Q: The target is a MoaD/ThiS family protein from Pseudomonadota, with this sequence: MVEVTLWGSLAAAAEGNSKVEIEAKNIRELFARLSERFPRLEPLMARGIAVAIDGTIYRDTWSKELPTGAEIYLLPRLAGG

The starting binder is a nanobody of 120 residues: QVQLQESGGGLVQPGGSLRLSCAASGFTFSKLYMVWVRQAPEKGLEWVSTIDPEDGDTYYKDSVKGRFTVSRDNAKNTLYLQMNSLKPEDAAQYYCAAMLEYRGRLLEYRGQGTQVTVSS

The predicted pose of the binder on its target:
């Protein structure tokens, strides 16, 4: 069980919930479980979103494991490099 | 460093209006991904509204949609939240927050907040 923080358009797609608890072992499972629970997230995930795990941003790394107690954010498009 | 300062809070009656401002500095304002969040006593932070920096699309928590309007003025480096038809459940400390990526790391900033109180 991990707690995921959703920002902006992602929180809107999750019925306004900015924090969600999900049972997932990696990013692939996380996206699958979130899309099942909040179908409006599916189109946003298909456009490409990033996951921050303990402050490190991962893109296109679906097998990345979710450490116990990690701080996890789902991020829309962010400015920066 | 990004610096954020909220203002515009106050005491209003139910049905009243307030306009919150968030002045930003220390980064290119037009590229910041900014959100309005709020926290009522004994509750966690709750996302309220966002404006997308790239296309200007706006997003709202369902319970405030139609009552709140988010906007920004890039010339003044300021994010706004117009709050109409205020209800007691809207009472909270309102914060603006910004997120950006630097070298693969998430940087997050939040102001000190401004208090909104709704009472008859």
């Amino acid at each position: 069980m991990v707690e995921v923080t959703l920002w902006g358009s992602l929180a809107a797609a999750a019925e306004g919930n900015s924090k969600v608890e999900i049972e997932a072992k990696n990013i692939r499972e996380l996206f699958a479980r979130l899309s099942e629970r909040f179908p409006r997230l599916e189109p946003l995930m298909a456009r490409g979103i990033a996951v921050a795990i303990d402050g490190t941003i991962y893109r296109d790394t679906w097998s990345k494991e979710l450490p116990t107690g990690a701080e996890i954010y789902l991020l829309p498009r962010l400015a920066g490099g | 460093q990004v610096q954020l300062q909220e203002s515009g809070g106050g005491l209003v009656q139910p049905g009243g209006s307030l306009r919150l401002s968030c002045a930003a500095s220390g980064f290119t304002f037009s590229k910041l991904y900014m959100v309005w969040v709020r926290q009522a006593p004994e509750k966690g932070l709750e996302w309220v509204s966002t404006i997308d920096p790239e296309d200007g699309d706006t997003y709202y928590k369902d319970s405030v949609k139609g009552r709140f309007t988010v906007s920004r003025d890039n010339a003044k480096n300021t994010l706004y939240l117009q709050m109409n038809s205020l209800k007691p459940e809207d009472a909270a400390q309102y914060y603006c927050a910004a997120m950006l990526e630097y070298r693969g790391r998430l940087l997050e900033y939040r102001g000190q907040g401004t208090q909104v109180t709704v009472s008859s």

Where do they meet?

A: The site takes in the target's Trp7 loop and the helix after it, the stretch from Ala52 to Arg59, a strand carrying Tyr73 and Leu75, and the C-terminal tail. Numbering is sequential along each chain and follows no antibody scheme. Every structure and effect described here comes from a computer model's assessment of the interface, not from measurement.

Q: The binder's Met99, in CDR3, rests against the target's Trp7, Tyr73 and Leu75. Is methionine 99 to aspartate worth synthesizing for tighter binding?

A: No, it is predicted to bind worse, so the starting design stays. The mutant has no reliable modelled pose. A short, charged side chain probably suits this hydrophobic patch poorly.

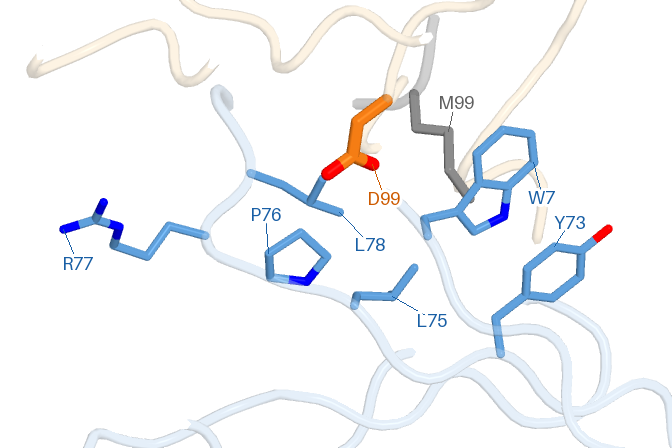
Methionine 99 to aspartate, overlaid on the earlier pose, with the old side chain gray, the new one orange and target residues, including Trp7, Tyr73 and Leu75, blue. Here and below, any dashes link polar atoms that lie close in one sampled model; only those that persist from model to model count as bonds in the text.

Q: Glu108 in CDR3 hydrogen-bonds to the target's Tyr73. Would glutamate 108 to glutamine outcompete the starting design?

A: Yes, by a wide predicted margin, and it becomes the best design so far. Gln108 keeps the bond and also packs against Tyr73, while the binder's Met99 and Leu100 gain contacts with the target's tail. Removing a negative charge near the target's Glu71 may let the side chain settle closer.

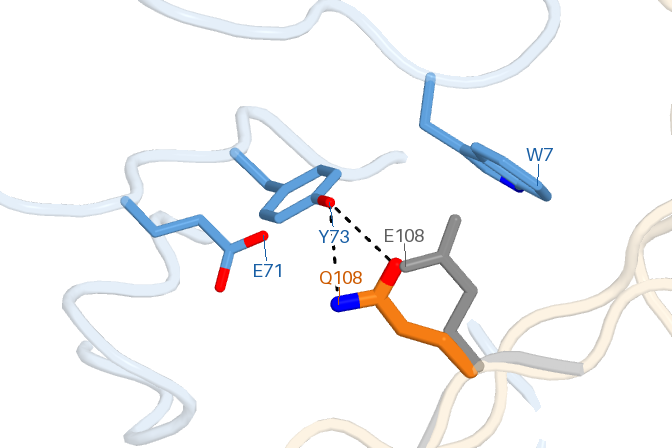
Glutamate 108 to glutamine, with the target's Trp7, Glu71 and Tyr73.

Q: Gly104 in CDR3 makes a backbone hydrogen bond with the target's Ile57. How would binding shift with glycine 104 to leucine?

A: It is expected to weaken sharply, and the mutant cannot be placed with confidence. The loop may need glycine's small size or flexibility to pair with the target's strand.

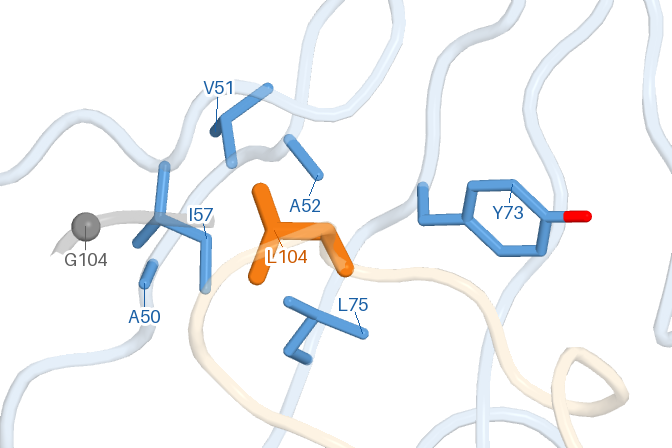
Glycine 104 to leucine, overlaid on the earlier pose, with the target's Ala52, Ile57, Tyr73 and Leu75.

Q: Phe27 in CDR1 lies against the target's Ala79 and Gly80. Is phenylalanine 27 to leucine predicted to strengthen or weaken binding?

A: It is predicted to weaken it greatly. Leu27 has no consistent contact with the target, which suggests that reaching the tail takes the length and flat face of a ring.

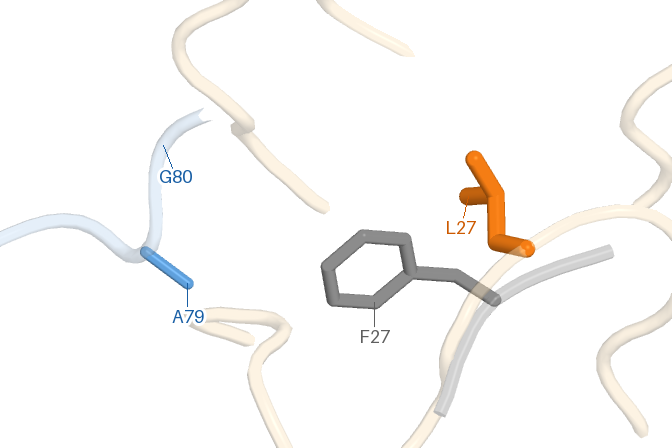
Phenylalanine 27 to leucine, with the target's Ala79 and Gly80.

Q: Glu101 in CDR3 touches the target's Ile57, forms a salt bridge with its Arg59, and pairs with its backbone at Ala79 and Gly81. Is glutamate 101 to arginine worth making?

A: No, predicted binding is far worse, and no dependable pose emerges. Reversing the charge probably turns attraction to Arg59 into repulsion.

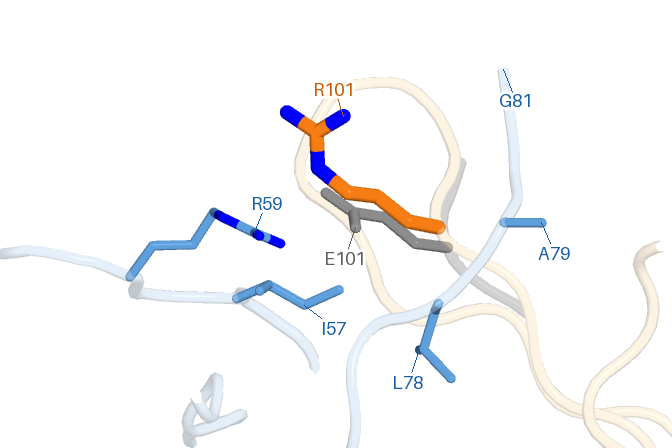
Glutamate 101 to arginine, with the target's Ile57, Arg59, Ala79 and Gly81.

Q: Ala98 in CDR3 only grazes the target's Trp7. Would alanine 98 to methionine outcompete the best design so far?

A: No, it is predicted to lose heavily. Met98 finds no lasting contact, and the binder's Tyr33 loses its packing on the target's Trp7 and a hydrogen bond to Ser9. The extra bulk may displace neighbouring binder residues.

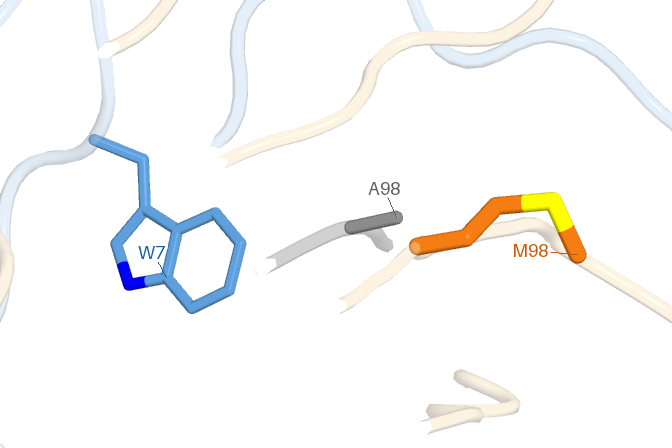
Alanine 98 to methionine, with the target's Trp7.

Q: Arg105 in CDR3 leans on the target's Gly55 and hydrogen-bonds to its Thr56. How would binding shift with arginine 105 to serine?

A: Predicted binding drops steeply. Ser105 merely brushes the target's Gly55 and Ile57, and is probably too short to keep the bond to Thr56.

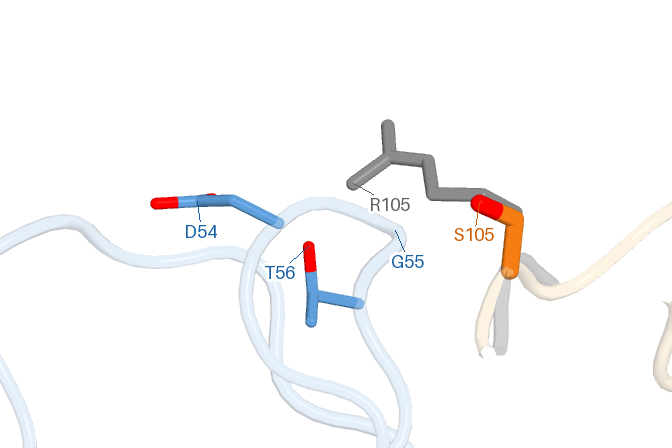
Arginine 105 to serine, with the target's Asp54, Gly55 and Thr56.

Q: Back at the binder's Glu101, with its salt bridge to the target's Arg59 and backbone bonds to the tail, does glutamate 101 to tyrosine strengthen or weaken binding?

A: It is predicted to weaken it greatly, leaving the pose uncertain. Tyrosine is neutral, so repulsion is unlikely to be the whole story at this position. Losing the salt bridge may be enough, and the ring may also crowd the site.

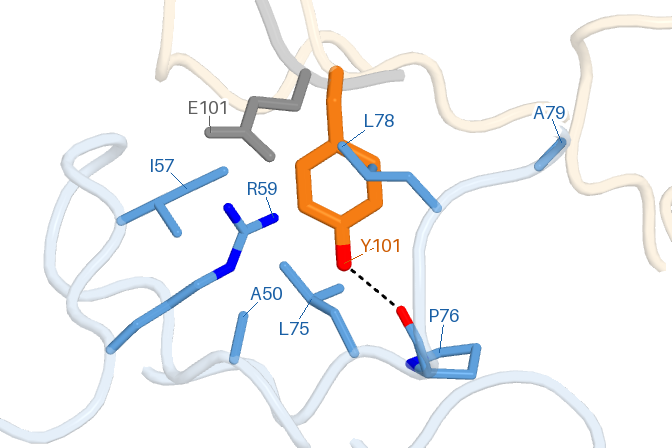
Glutamate 101 to tyrosine, with the target's Ile57, Arg59, Leu75 and Ala79.

Q: The binder's Met99 now contacts the target's Trp7, Tyr73 and Leu78. Is methionine 99 to leucine worth synthesizing?

A: No, it is expected to bind worse. Leu99 keeps Trp7 and Leu78 but loses Tyr73, and the binder's Tyr33 gives up contacts too. Hydrophobicity alone seems insufficient: unbranched, flexible methionine probably fits the patch better.

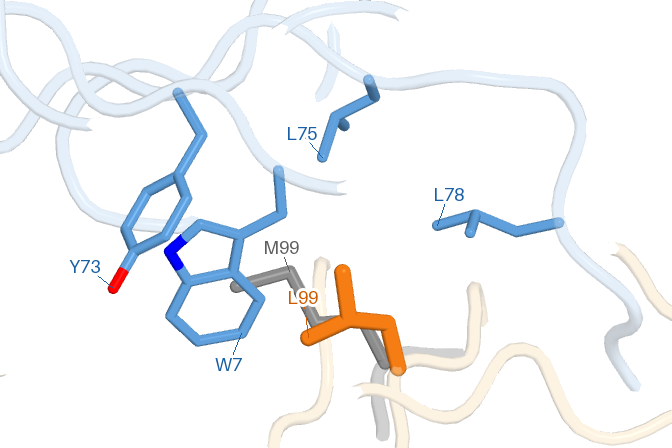
Methionine 99 to leucine, with the target's Trp7, Tyr73, Leu75 and Leu78.

Q: Besides its polar contacts, the binder's Glu101 packs against the target's Ile57. Would glutamate 101 to isoleucine outcompete the best design so far?

A: No, it falls far behind in the predictions. Ile101 touches the target's Ile57 and Leu75, but the salt bridge and the backbone bonds to the tail are gone. Together with the arginine and tyrosine mutants, this suggests that the negative charge matters.

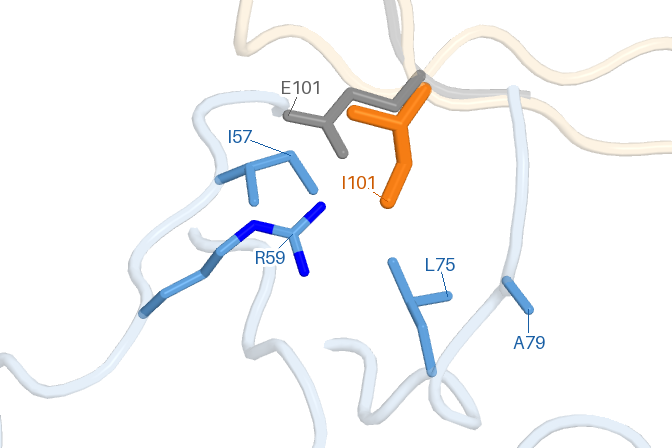
Glutamate 101 to isoleucine, with the target's Ile57, Arg59, Leu75 and Ala79.

Q: How would binding shift with arginine 105 to glutamine, where the binder meets the target's Gly55 and Thr56?

A: It is expected to weaken. Gln105 keeps the hydrogen bond to Thr56 but loses the packing on Gly55. The retained bond may explain why glutamine costs less than serine, while arginine has the reach to make both contacts.

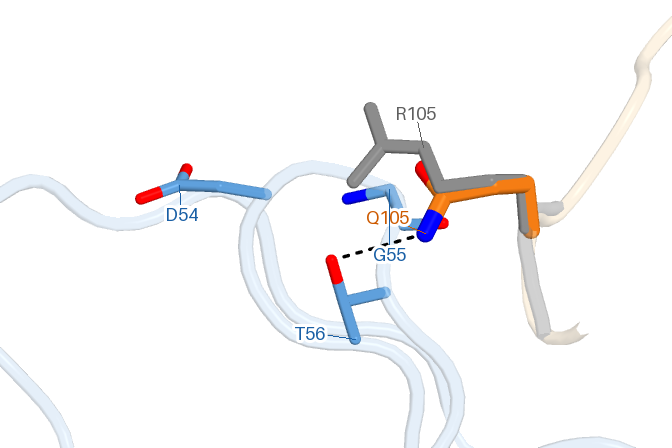
Arginine 105 to glutamine, with the target's Asp54, Gly55 and Thr56.

Q: Tyr33 in CDR1 touches the target's Trp7, Gly8, Pro76 and Leu78 and hydrogen-bonds to its Ser9. Does tyrosine 33 to glycine strengthen or weaken binding?

A: It is predicted to weaken it. Gly33 retains only a faint contact with Trp7, presumably leaving a gap between the target's loop and tail. New hydrogen bonds from the binder's Thr50 and Arg105 to the target's backbone may soften the loss.

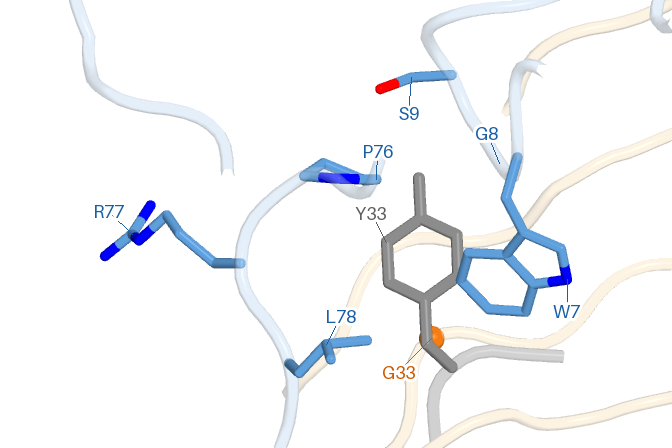
Tyrosine 33 to glycine, with the target's Trp7, Gly8, Ser9, Pro76 and Leu78.

Q: The binder's Phe27 still rests on the target's Ala79 and Gly80. Is phenylalanine 27 to tyrosine worth making?

A: Yes, it is predicted to bind better, and Tyr27 joins Gln108 in the best design so far. It packs against Ala79 and hydrogen-bonds to the backbone of Gly80. Tyrosine keeps the ring that leucine lacks, and its hydroxyl probably helps secure the tail.

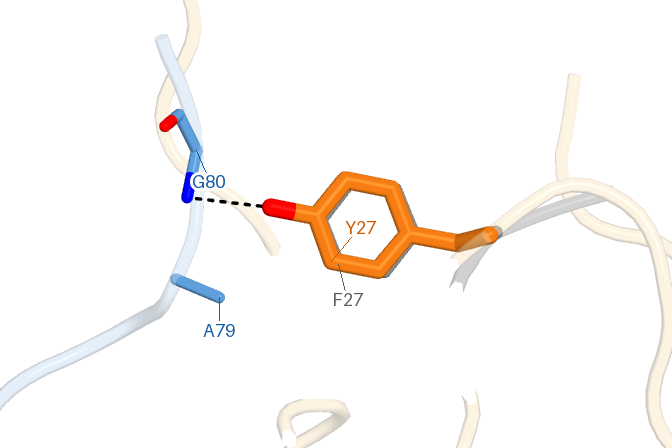
Phenylalanine 27 to tyrosine, with the target's Ala79 and Gly80.

Q: Glu54 in CDR2 hardly reaches the target's Arg77. Would glutamate 54 to tryptophan outcompete the best design so far?

A: Yes, it is predicted to, and this substitution is carried forward as well. Trp54 lies against the target's Arg77 and Ala79 and hydrogen-bonds to the backbone of Arg77. The broad ring probably offers the tail a surface that glutamate cannot.

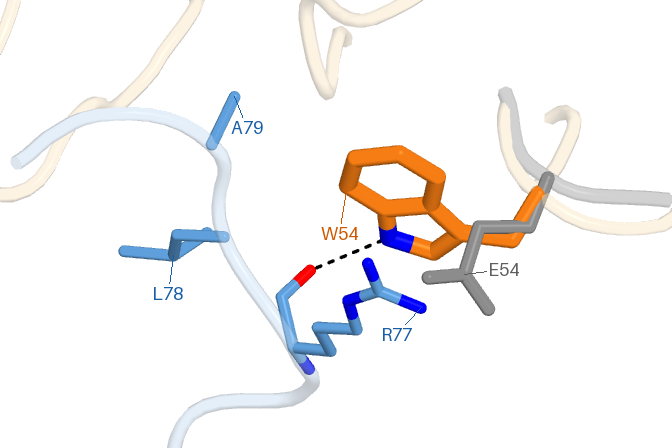
Glutamate 54 to tryptophan, with the target's Arg77, Leu78 and Ala79.

Q: Lys31 in CDR1 just brushes the target's Ala79. How would binding shift with lysine 31 to leucine?

A: It is computed to weaken greatly. Leu31 makes the same marginal contact, and the binder's Trp54 even gains one with the target's Leu78. The contacts do not explain this result.

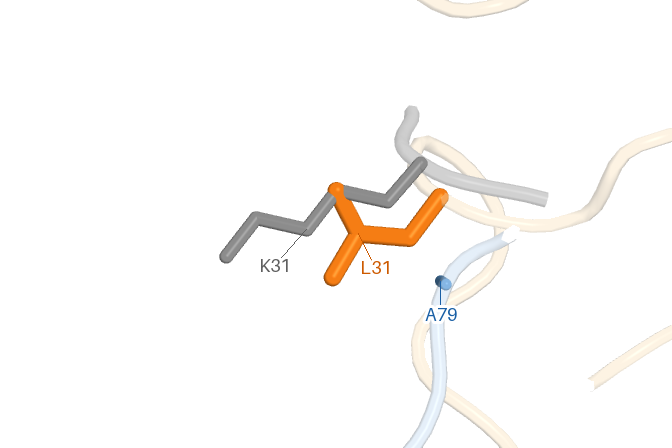
Lysine 31 to leucine, with the target's Ala79.

Q: Thr50 in CDR2 sits against the target's Gly8. Does threonine 50 to valine strengthen or weaken binding?

A: The prediction is much weaker binding. Val50 still touches Gly8, but the binder's Tyr33 loses its packing on the target's Trp7 and Gly8 and its bond to the Ser9 backbone. Since valine has nearly the same shape, threonine's hydroxyl may help position Tyr33.

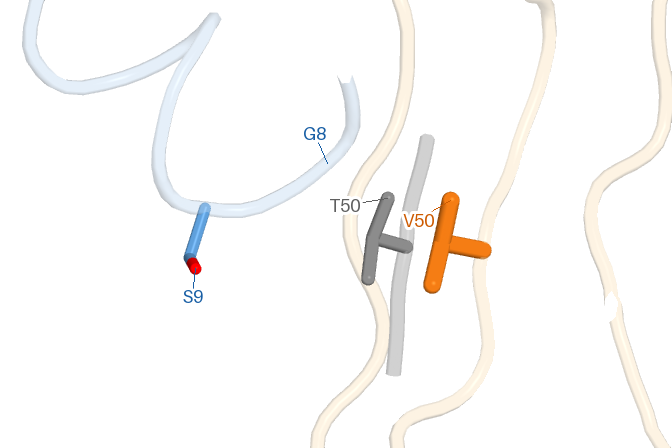
Threonine 50 to valine, with the target's Gly8 and Ser9.

Q: The binder's Trp54 contacts the target's Arg77 and Ala79. Is tryptophan 54 to arginine worth synthesizing?

A: No, it is expected to bind far worse. Arg54 keeps the packing and backbone bond with Arg77 but brings two positive charges together. It loses Ala79, and the binder's Tyr27 lets go of the tail, which repulsion may have shifted.

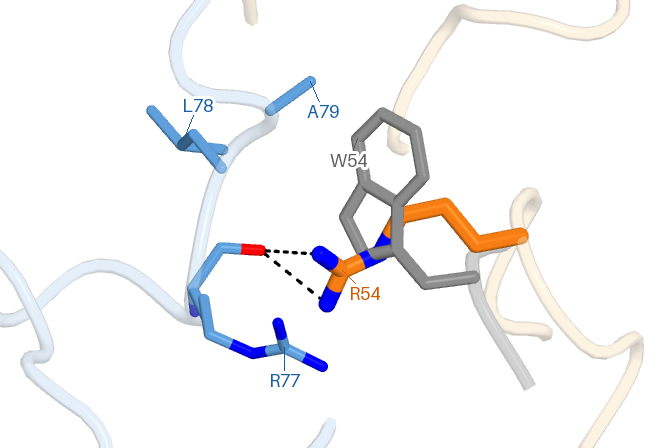
Tryptophan 54 to arginine, with the target's Arg77, Leu78 and Ala79.

Q: Val35 in CDR1 touches the target's Trp7. Would valine 35 to tyrosine outcompete the best design so far?

A: No, it is predicted to lose by a wide margin. Tyr35 still meets Trp7, and the binder's Val37 and Trp47 now do too. However, its Tyr33 loses the target's Trp7 and Gly8, and its Met99 loses the target's Tyr73. The larger ring probably rearranges an already snug pocket.

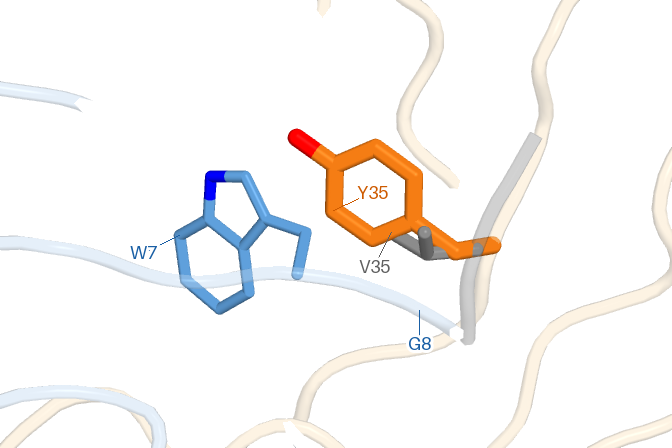
Valine 35 to tyrosine, with the target's Trp7 and Gly8.

Q: Which design comes out best overall?

A: The one combining glutamate 108 to glutamine, phenylalanine 27 to tyrosine and glutamate 54 to tryptophan. It is predicted to bind far better than the start, and its interface is modelled with confidence.

Its sequence is: QVQLQESGGGLVQPGGSLRLSCAASGYTFSKLYMVWVRQAPEKGLEWVSTIDPWDGDTYYKDSVKGRFTVSRDNAKNTLYLQMNSLKPEDAAQYYCAAMLEYRGRLLQYRGQGTQVTVSS

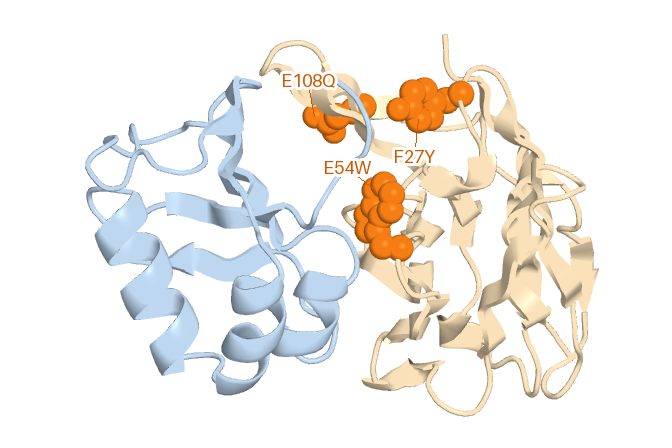
The whole final complex, with the target pale blue, the binder pale orange and the side chains that differ from the start as orange spheres.

Q: What does this target want from a binder?

A: The predictions favor a CDR3 that pairs its backbone with the target's Gly55 and Ile57, through the binder's Leu106 and Gly104. In that loop they favor glutamate at 101 for the target's Arg59, a long arginine at 105 for its Gly55 and Thr56, flexible methionine at 99 for its hydrophobic patch, and neutral glutamine at 108 for its Tyr73.

Along the target's tail, they favor aromatic side chains that can also hydrogen-bond: the binder's Tyr27 and Trp54, with its Tyr33 spanning from the tail to the target's Trp7 loop. Beside that loop, they favor keeping the binder's Val35 and Ala98 small and its Thr50 polar. The binder's Lys31 is preferred to leucine, for reasons that remain unclear.

They argue against positive charge facing the target's Arg59 or Arg77, against added bulk at binder positions 35, 98 and 104, against removing the rings at 27 and 33, and against trading the salt bridge at 101 for hydrophobic contact.